Fitting an antibody Fv to a flavoprotein domain

A protein surface that mixes carboxylates, exposed backbone and nonpolar side chains poses a chemical problem: a binder must cover the nonpolar parts while replacing the hydrogen bonds that the polar parts make with water. The site considered here, on a flavoprotein domain-containing protein from Bilateria, was such a surface.

Target sequence: MATRKKVLLGCTGSVATIKLPLLCEKLWEQNVDVRVVVTERAKHFLKEAELPPGTQILSDTVEWAAWQDRGDPVLHIDLVKWADVFLIAPLDANTLGKLASGICDNILTCVARAWDPMKPLLFCPAMNTKMWEHPITATQVNSSIL

Starting antibody Fv: VH: QVQLQESGPGLVAPSQSLSITCTVSGFSLTDYNVNWVRQPPGKGLEWLGMIRARGRTTYNSALKSRLSISKDNSKSQVFLKMNSLHTDDTARYYCARSKNNYFAYWGQGTTLTVSS VL: DIVLTQSPASLSASVGETVTITCRASGNIFFSLAWYQQKQGKSPQLLVYYAAVKADGVPSRFSGSGSGTQYSLKINSLQPEDFGSYYCQHSSSTQWTFGGGTKLEIK

Folding the sequences together gives this model.
Amino acid sequence: MATRKKVLLGCTGSVATIKLPLLCEKLWEQNVDVRVVVTERAKHFLKEAELPPGTQILSDTVEWAAWQDRGDPVLHIDLVKWADVFLIAPLDANTLGKLASGICDNILTCVARAWDPMKPLLFCPAMNTKMWEHPITATQVNSSIL
Amino acid sequence: QVQLQESGPGLVAPSQSLSITCTVSGFSLTDYNVNWVRQPPGKGLEWLGMIRARGRTTYNSALKSRLSISKDNSKSQVFLKMNSLHTDDTARYYCARSKNNYFAYWGQGTTLTVSS
Amino acid sequence: DIVLTQSPASLSASVGETVTITCRASGNIFFSLAWYQQKQGKSPQLLVYYAAVKADGVPSRFSGSGSGTQYSLKINSLQPEDFGSYYCQHSSSTQWTFGGGTKLEIK
């Protein structure tokens, strides 16, 4: 079996998401297997035609359609089992707040909630300077450092 | 209205080269990927390759040595070239638009017969 | 490369029946499967992508399901316009392949 690193990328609704295709290309050049989960808002910024062929973009629409009754595979659980590393880039302020408070209302936050604490979970925050200076933001970041 | 239309020579002798043109309308080649798929008579579909919106190509590894896909964005045309034709290359050739992983829009296809 | 095996290769059914077509992958494709319908003499048309997401305009009687290496397309209450050939296609890598097809014929 190949020992290729398996990276799950999580993307939120930030203009920085337009850089996702470049990141995916660089990872594929390094022989990294990549799967992507997105918030619905992140889809707005995504230029899918620029992605490497076969790049999976997985959203709530895919998870909803795949789930039909009890006992069906749950996509976010399968993704957690598959991935060696979960990287959220960019992490917007809305999603940071959900992670800090334990809200699990979309595929990305459900992956994060189910994530194995023994595996790396990395963040690239997308918040602007004013949001970083807000007292509750510091609390949210501390809670997300697992 | 999204449209793709293939045009090609129809009949070609073995060992010669094929050139098929896909002319598109209703979208820009800088925004979408275009794929080539063929279907031998009475048989299934075979993906040949794609040209991405930014111009990079990916080919079916079994045919890669004989295939070339290119495009002219200003003319809204995508080109398939295949060298060293065999009678097994007789098929209907389609172009199809994709964003990444699936083909939502197809041309009508054009038939190529390779006959000695 | 991932090989897709469709079964059955052909199927006869009557209007109003429910049929299921299967597609088995030689390795895990993580829902990266599409289904196409091809009517006689026509181009293929996308029915389902990501294993279970219906394409725009596809009737509710079509549904896709599956995970891992096993996937299915189900057609409830067949209509006359549903007869033709069906193909699965995976896109889990840079080498894309189609299944061998299933011909659905009127009984």

All structures and binding changes came from a prediction model and its rating of the interface, and none was measured experimentally. Binder residues are marked HC (heavy chain) or LC (light chain), and unmarked residues belong to the target. Numbering is sequential along each chain rather than by an antibody scheme. Each mutant was compared with its parent, the best design up to that point.

HC R54K, in CDR-H2, was predicted to be neutral. Lysine lay against E50 and formed a salt bridge with it, just as arginine had. The starting design remained the parent.

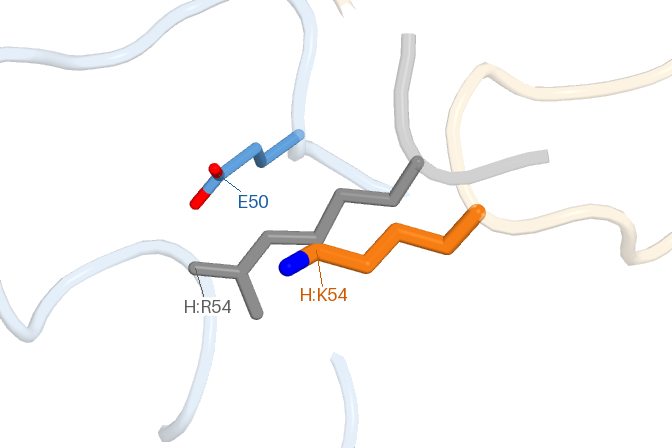
HC R54K beside target E50, with the old side chain in gray, the new one in orange and the target in blue. Each close-up shows one of several predicted models, with close polar atoms joined by dashes; some don't hold up in repeat predictions, and the text doesn't count them.

HC R52L/LC F31Y also left the score about level. HC R52 had paired with E25, hydrogen-bonded to the backbone of E50 and L51, and rested on P53. Leucine instead made nonpolar contact with E25, W28 and P52, which may have offset the loss. LC Y31 lay against A66 and L75 like the phenylalanine before it. Neither mutation was kept.

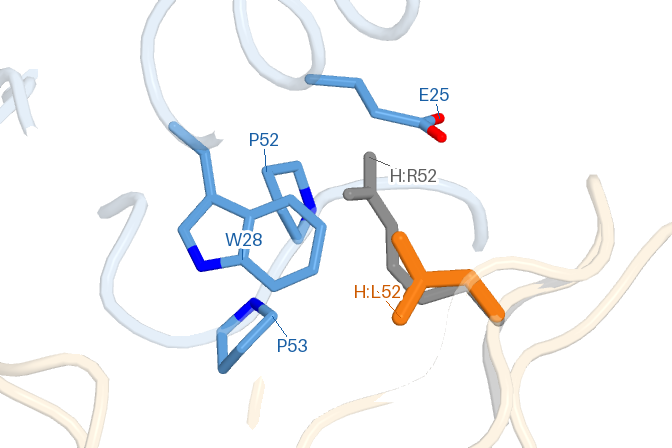
HC R52L near target E25, W28, P52 and P53, with the old binder laid onto the new pose.

For HC R54V/LC S91N, the computed effect was negligible, and the parent stood. Valine gave up the salt bridge to E50, while LC N91 only grazed the target. The bridge may have been dispensable, or balanced by new contacts from LC N28 to D78 and LC F30 to L79.

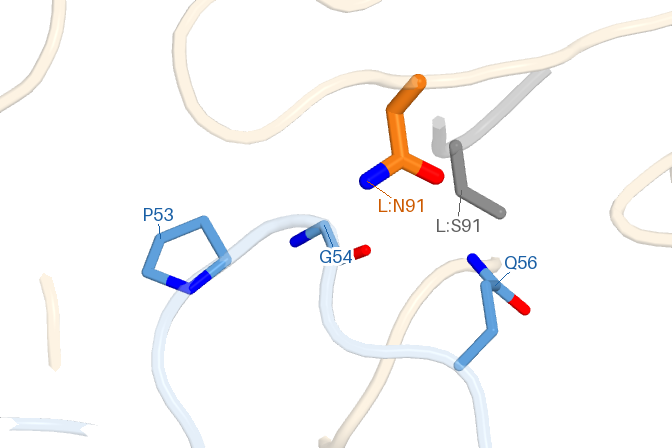
LC S91N near target P53, G54 and Q56.

HC K99H/LC T94S was neutral by the score and was set aside. Histidine, like lysine, scarcely reached E48. The smaller serine loosened the contact with W28, while the backbone of HC N100 gained a hydrogen bond to E48.

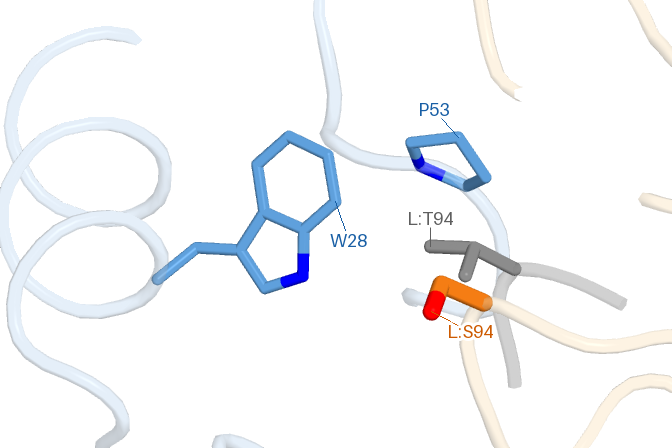
LC T94S beside target W28 and P53.

HC R54K/HC T58F/LC S93R was predicted to be beneficial and became the parent. HC T58 had only brushed P53, whereas phenylalanine lay against both P53 and W28, whose rings suit an aromatic partner. LC S93 had been similarly marginal, but arginine stretched along W28 and hydrogen-bonded to the backbone of W28 and V32, despite the nearby positive charge of R4. HC K54 lost steady contact with the target. Because HC R54K alone had been neutral, the gain probably came from one or both of the other mutations.

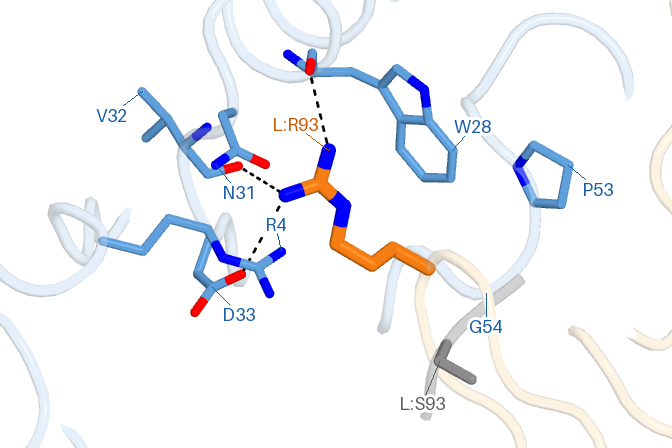
LC S93R among target R4, W28, N31, V32 and D33.

LC S91T made no appreciable difference to predicted binding and was dropped. Threonine remained at the edge of G54, its added methyl group finding no new partner.

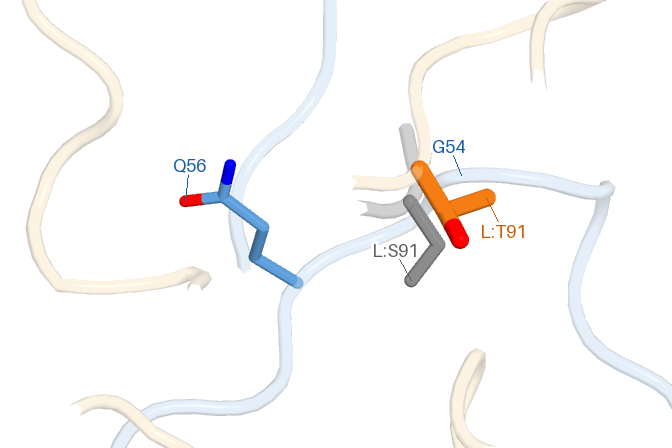
LC S91T near target G54 and Q56.

HC S98K/HC N101Y/LC S91H scored on a par with the parent, which was retained. HC N101 had hydrogen-bonded to the backbone of G54 and T55. Tyrosine instead settled against E48, L51 and I57 and bonded to E48 through its own backbone. LC H91 met G54, and HC K98 hardly reached E48. The new contacts apparently made up for the old without surpassing them.

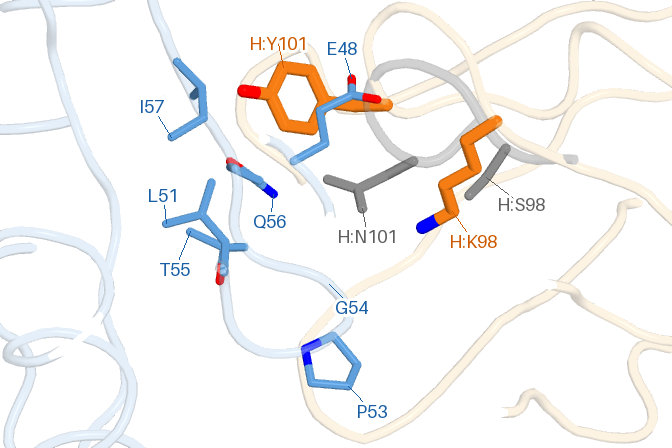
HC N101Y and HC S98K with target E48, L51, G54, T55 and I57.

HC R52Y/LC N28Y/LC R93M was computed to be unfavorable and was rejected. HC Y52 leaned on W28 and P53 but lacked the arginine's salt bridge and hydrogen bonds. LC M93 spread across the surface around W28, V34 and P52 and made a main-chain hydrogen bond with G54, yet lost the bonds to W28 and V32. LC Y28 stayed peripheral. Broader packing seemingly did not repay the removal of both guanidinium groups.

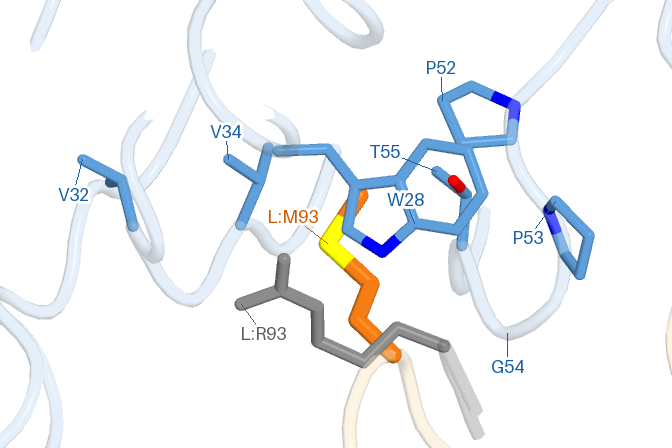
LC R93M among target W28, V32, V34, P52 and G54.

The prediction for HC R52L/HC F58L was neutral, so the parent was unchanged. HC L58 still covered W28 and P53, suggesting that an aliphatic side chain could serve there. HC L52 kept only the contact with P53, so the polar bonds of HC R52 again appeared expendable when leucine took its place.

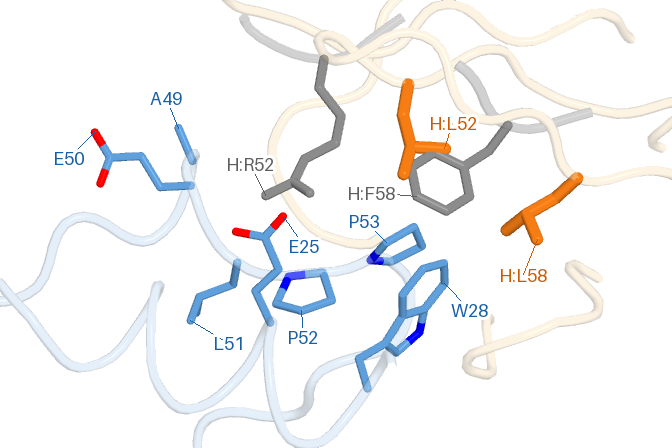
HC R52L and HC F58L near target E25, W28, E50, L51 and P53.

HC R52F/HC R56W/LC R93F was far inferior by the score and was discarded. All three rings found surface to cover: HC F52 at P52 and P53, HC W56 at E25, W28 and E29, and LC F93 around W28 and V34. However, the arginines' salt bridges to E25 and their hydrogen bonds to the target backbone disappeared, and a new bridge from HC K54 to E25 did not rescue the mutant. Lost polar pairing was a plausible cause, although no single mutation could be blamed.

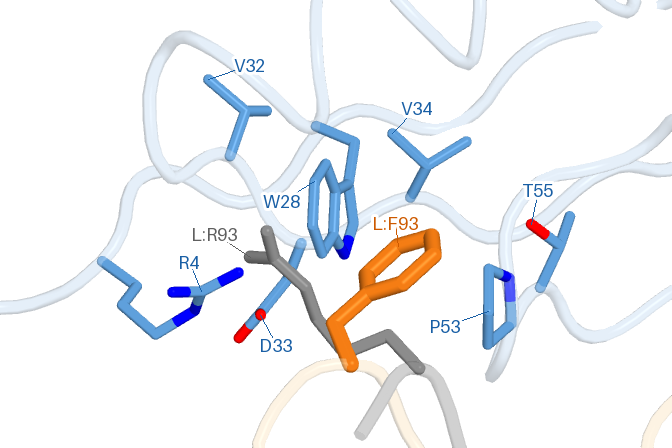
LC R93F among target R4, W28, V32, D33 and V34.

HC Y32I/HC N100G was computed to have little effect and was not carried forward. Both original residues had been marginal to the interface. Isoleucine only skimmed A49, and glycine's new main-chain hydrogen bond to E48 brought no evident benefit.

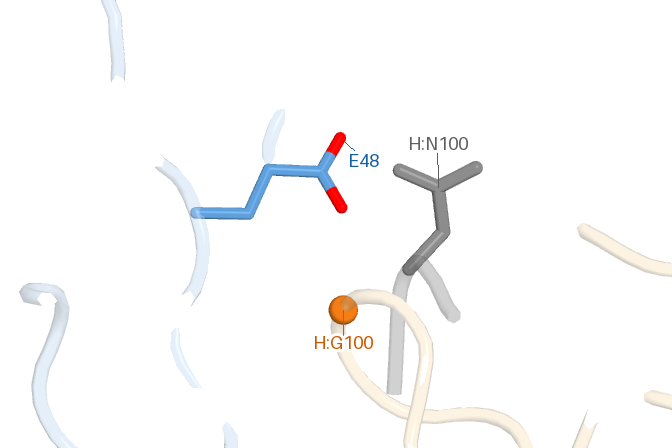
HC N100G beside target E48.

LC F31Y, now made alone, was superior by the score and became the parent. The ring kept A66 and L75, left V62, and reached P73 and D78. It also hydrogen-bonded to D78, and this pairing of a hydroxyl with a carboxylate probably contributed to the gain. Nearby, LC F30 and LC Y50 added contacts with Q56. In the earlier, neutral combination with HC R52L, this tyrosine had made no bond to D78, so its value appeared to depend on context.

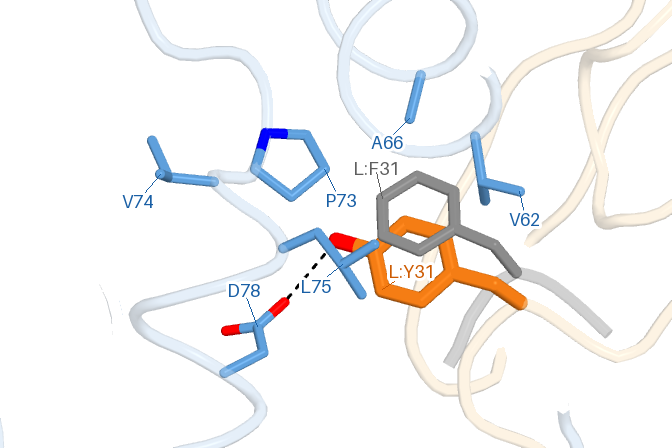
LC F31Y among target V62, A66, P73, L75 and D78.

LC S91T, repeated on this parent, was again predicted to be neutral and was not kept. Threonine only approached G54, while gains elsewhere, including LC W96 against P53, came with losses such as the hold of LC R93 on W28.

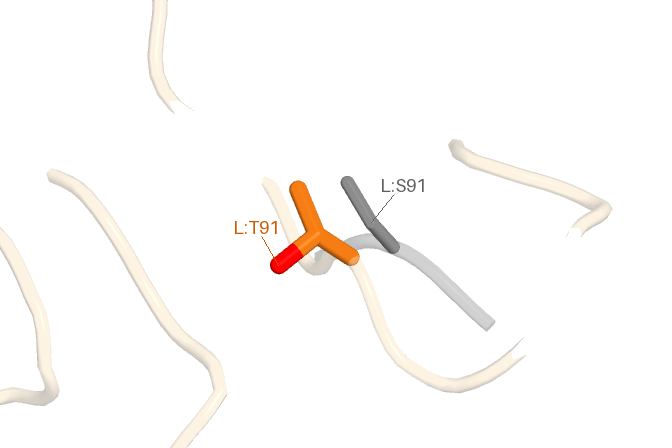
LC S91T, with no target residue close enough to be drawn.

HC A53V/LC S32G was computed to be favorable, and both mutations passed into the parent. HC A53 had made no lasting contact, whereas the branched valine reached A49 and E50. HC N33 gained a hydrogen bond to the backbone of A49, HC K99 met the same residue, and HC R56 paired with E25. LC G32, like the serine, only grazed Q56. The contacts pointed to valine filling a gap, but an effect of glycine on its loop could not be excluded.

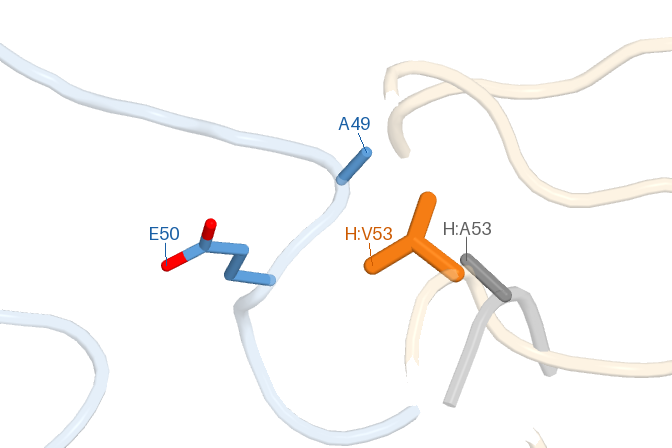
HC A53V beside target A49 and E50.

HC R52Y/HC N101Y/LC Y50M was predicted to be deleterious, leaving the parent in place. HC Y52 kept a hydrogen bond to the E50 backbone but lost the links to E25 and L51. HC Y101 forfeited the bonds to G54 and T55, this time without compensating packing. LC M50 retained Q56 and V62 but lost L58 and the hydrogen bond to the I57 backbone. A looser grip on exposed main chain was a likely explanation, though the individual effects were unresolved.

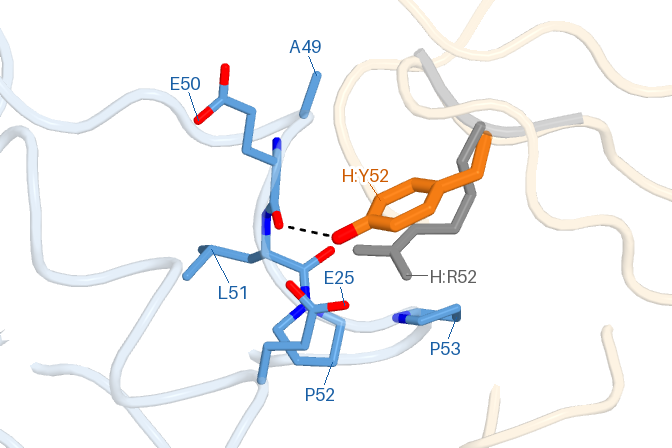
HC R52Y near target E25, E50, L51 and P53.

The best design overall carried HC A53V/R54K/T58F and LC F31Y/S32G/S93R. It was far superior to the start by the score, and its interface was predicted with confidence.

Final Fv: VH: QVQLQESGPGLVAPSQSLSITCTVSGFSLTDYNVNWVRQPPGKGLEWLGMIRVKGRTFYNSALKSRLSISKDNSKSQVFLKMNSLHTDDTARYYCARSKNNYFAYWGQGTTLTVSS VL: DIVLTQSPASLSASVGETVTITCRASGNIFYGLAWYQQKQGKSPQLLVYYAAVKADGVPSRFSGSGSGTQYSLKINSLQPEDFGSYYCQHSSRTQWTFGGGTKLEIK

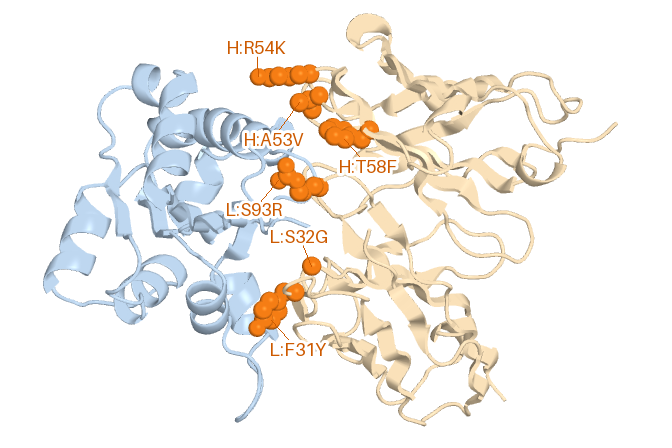
The final complex, with the target in pale blue, the binder in pale orange and the side chains that differ from the start as orange spheres.

For this target, the predictions favored adding nonpolar contact while preserving hydrogen bonds. Around W28 and P53, they favored a sizeable hydrophobic residue at HC 58, phenylalanine or leucine, alongside HC M50, LC W96 and a backbone-binding arginine at LC 93. The region of L75 and D78 suited LC F30 and a tyrosine at LC 31, the only mutation predicted to be beneficial on its own. Valine at HC 53, tested together with glycine at LC 32, suited A49 and E50. HC R52 and HC R56 supplied positive charge for E25, while HC N101 and LC Y50 bonded to the backbone between G54 and I57.

HC 54 and LC 91 tolerated substitution but offered no evident gain. The changes to avoid were combinations that stripped away several polar interactions at once. Every mutant predicted to be deleterious did this and also placed an aromatic ring at HC 52, where leucine had been tolerated, so such a ring was suspect, although it was never tested alone.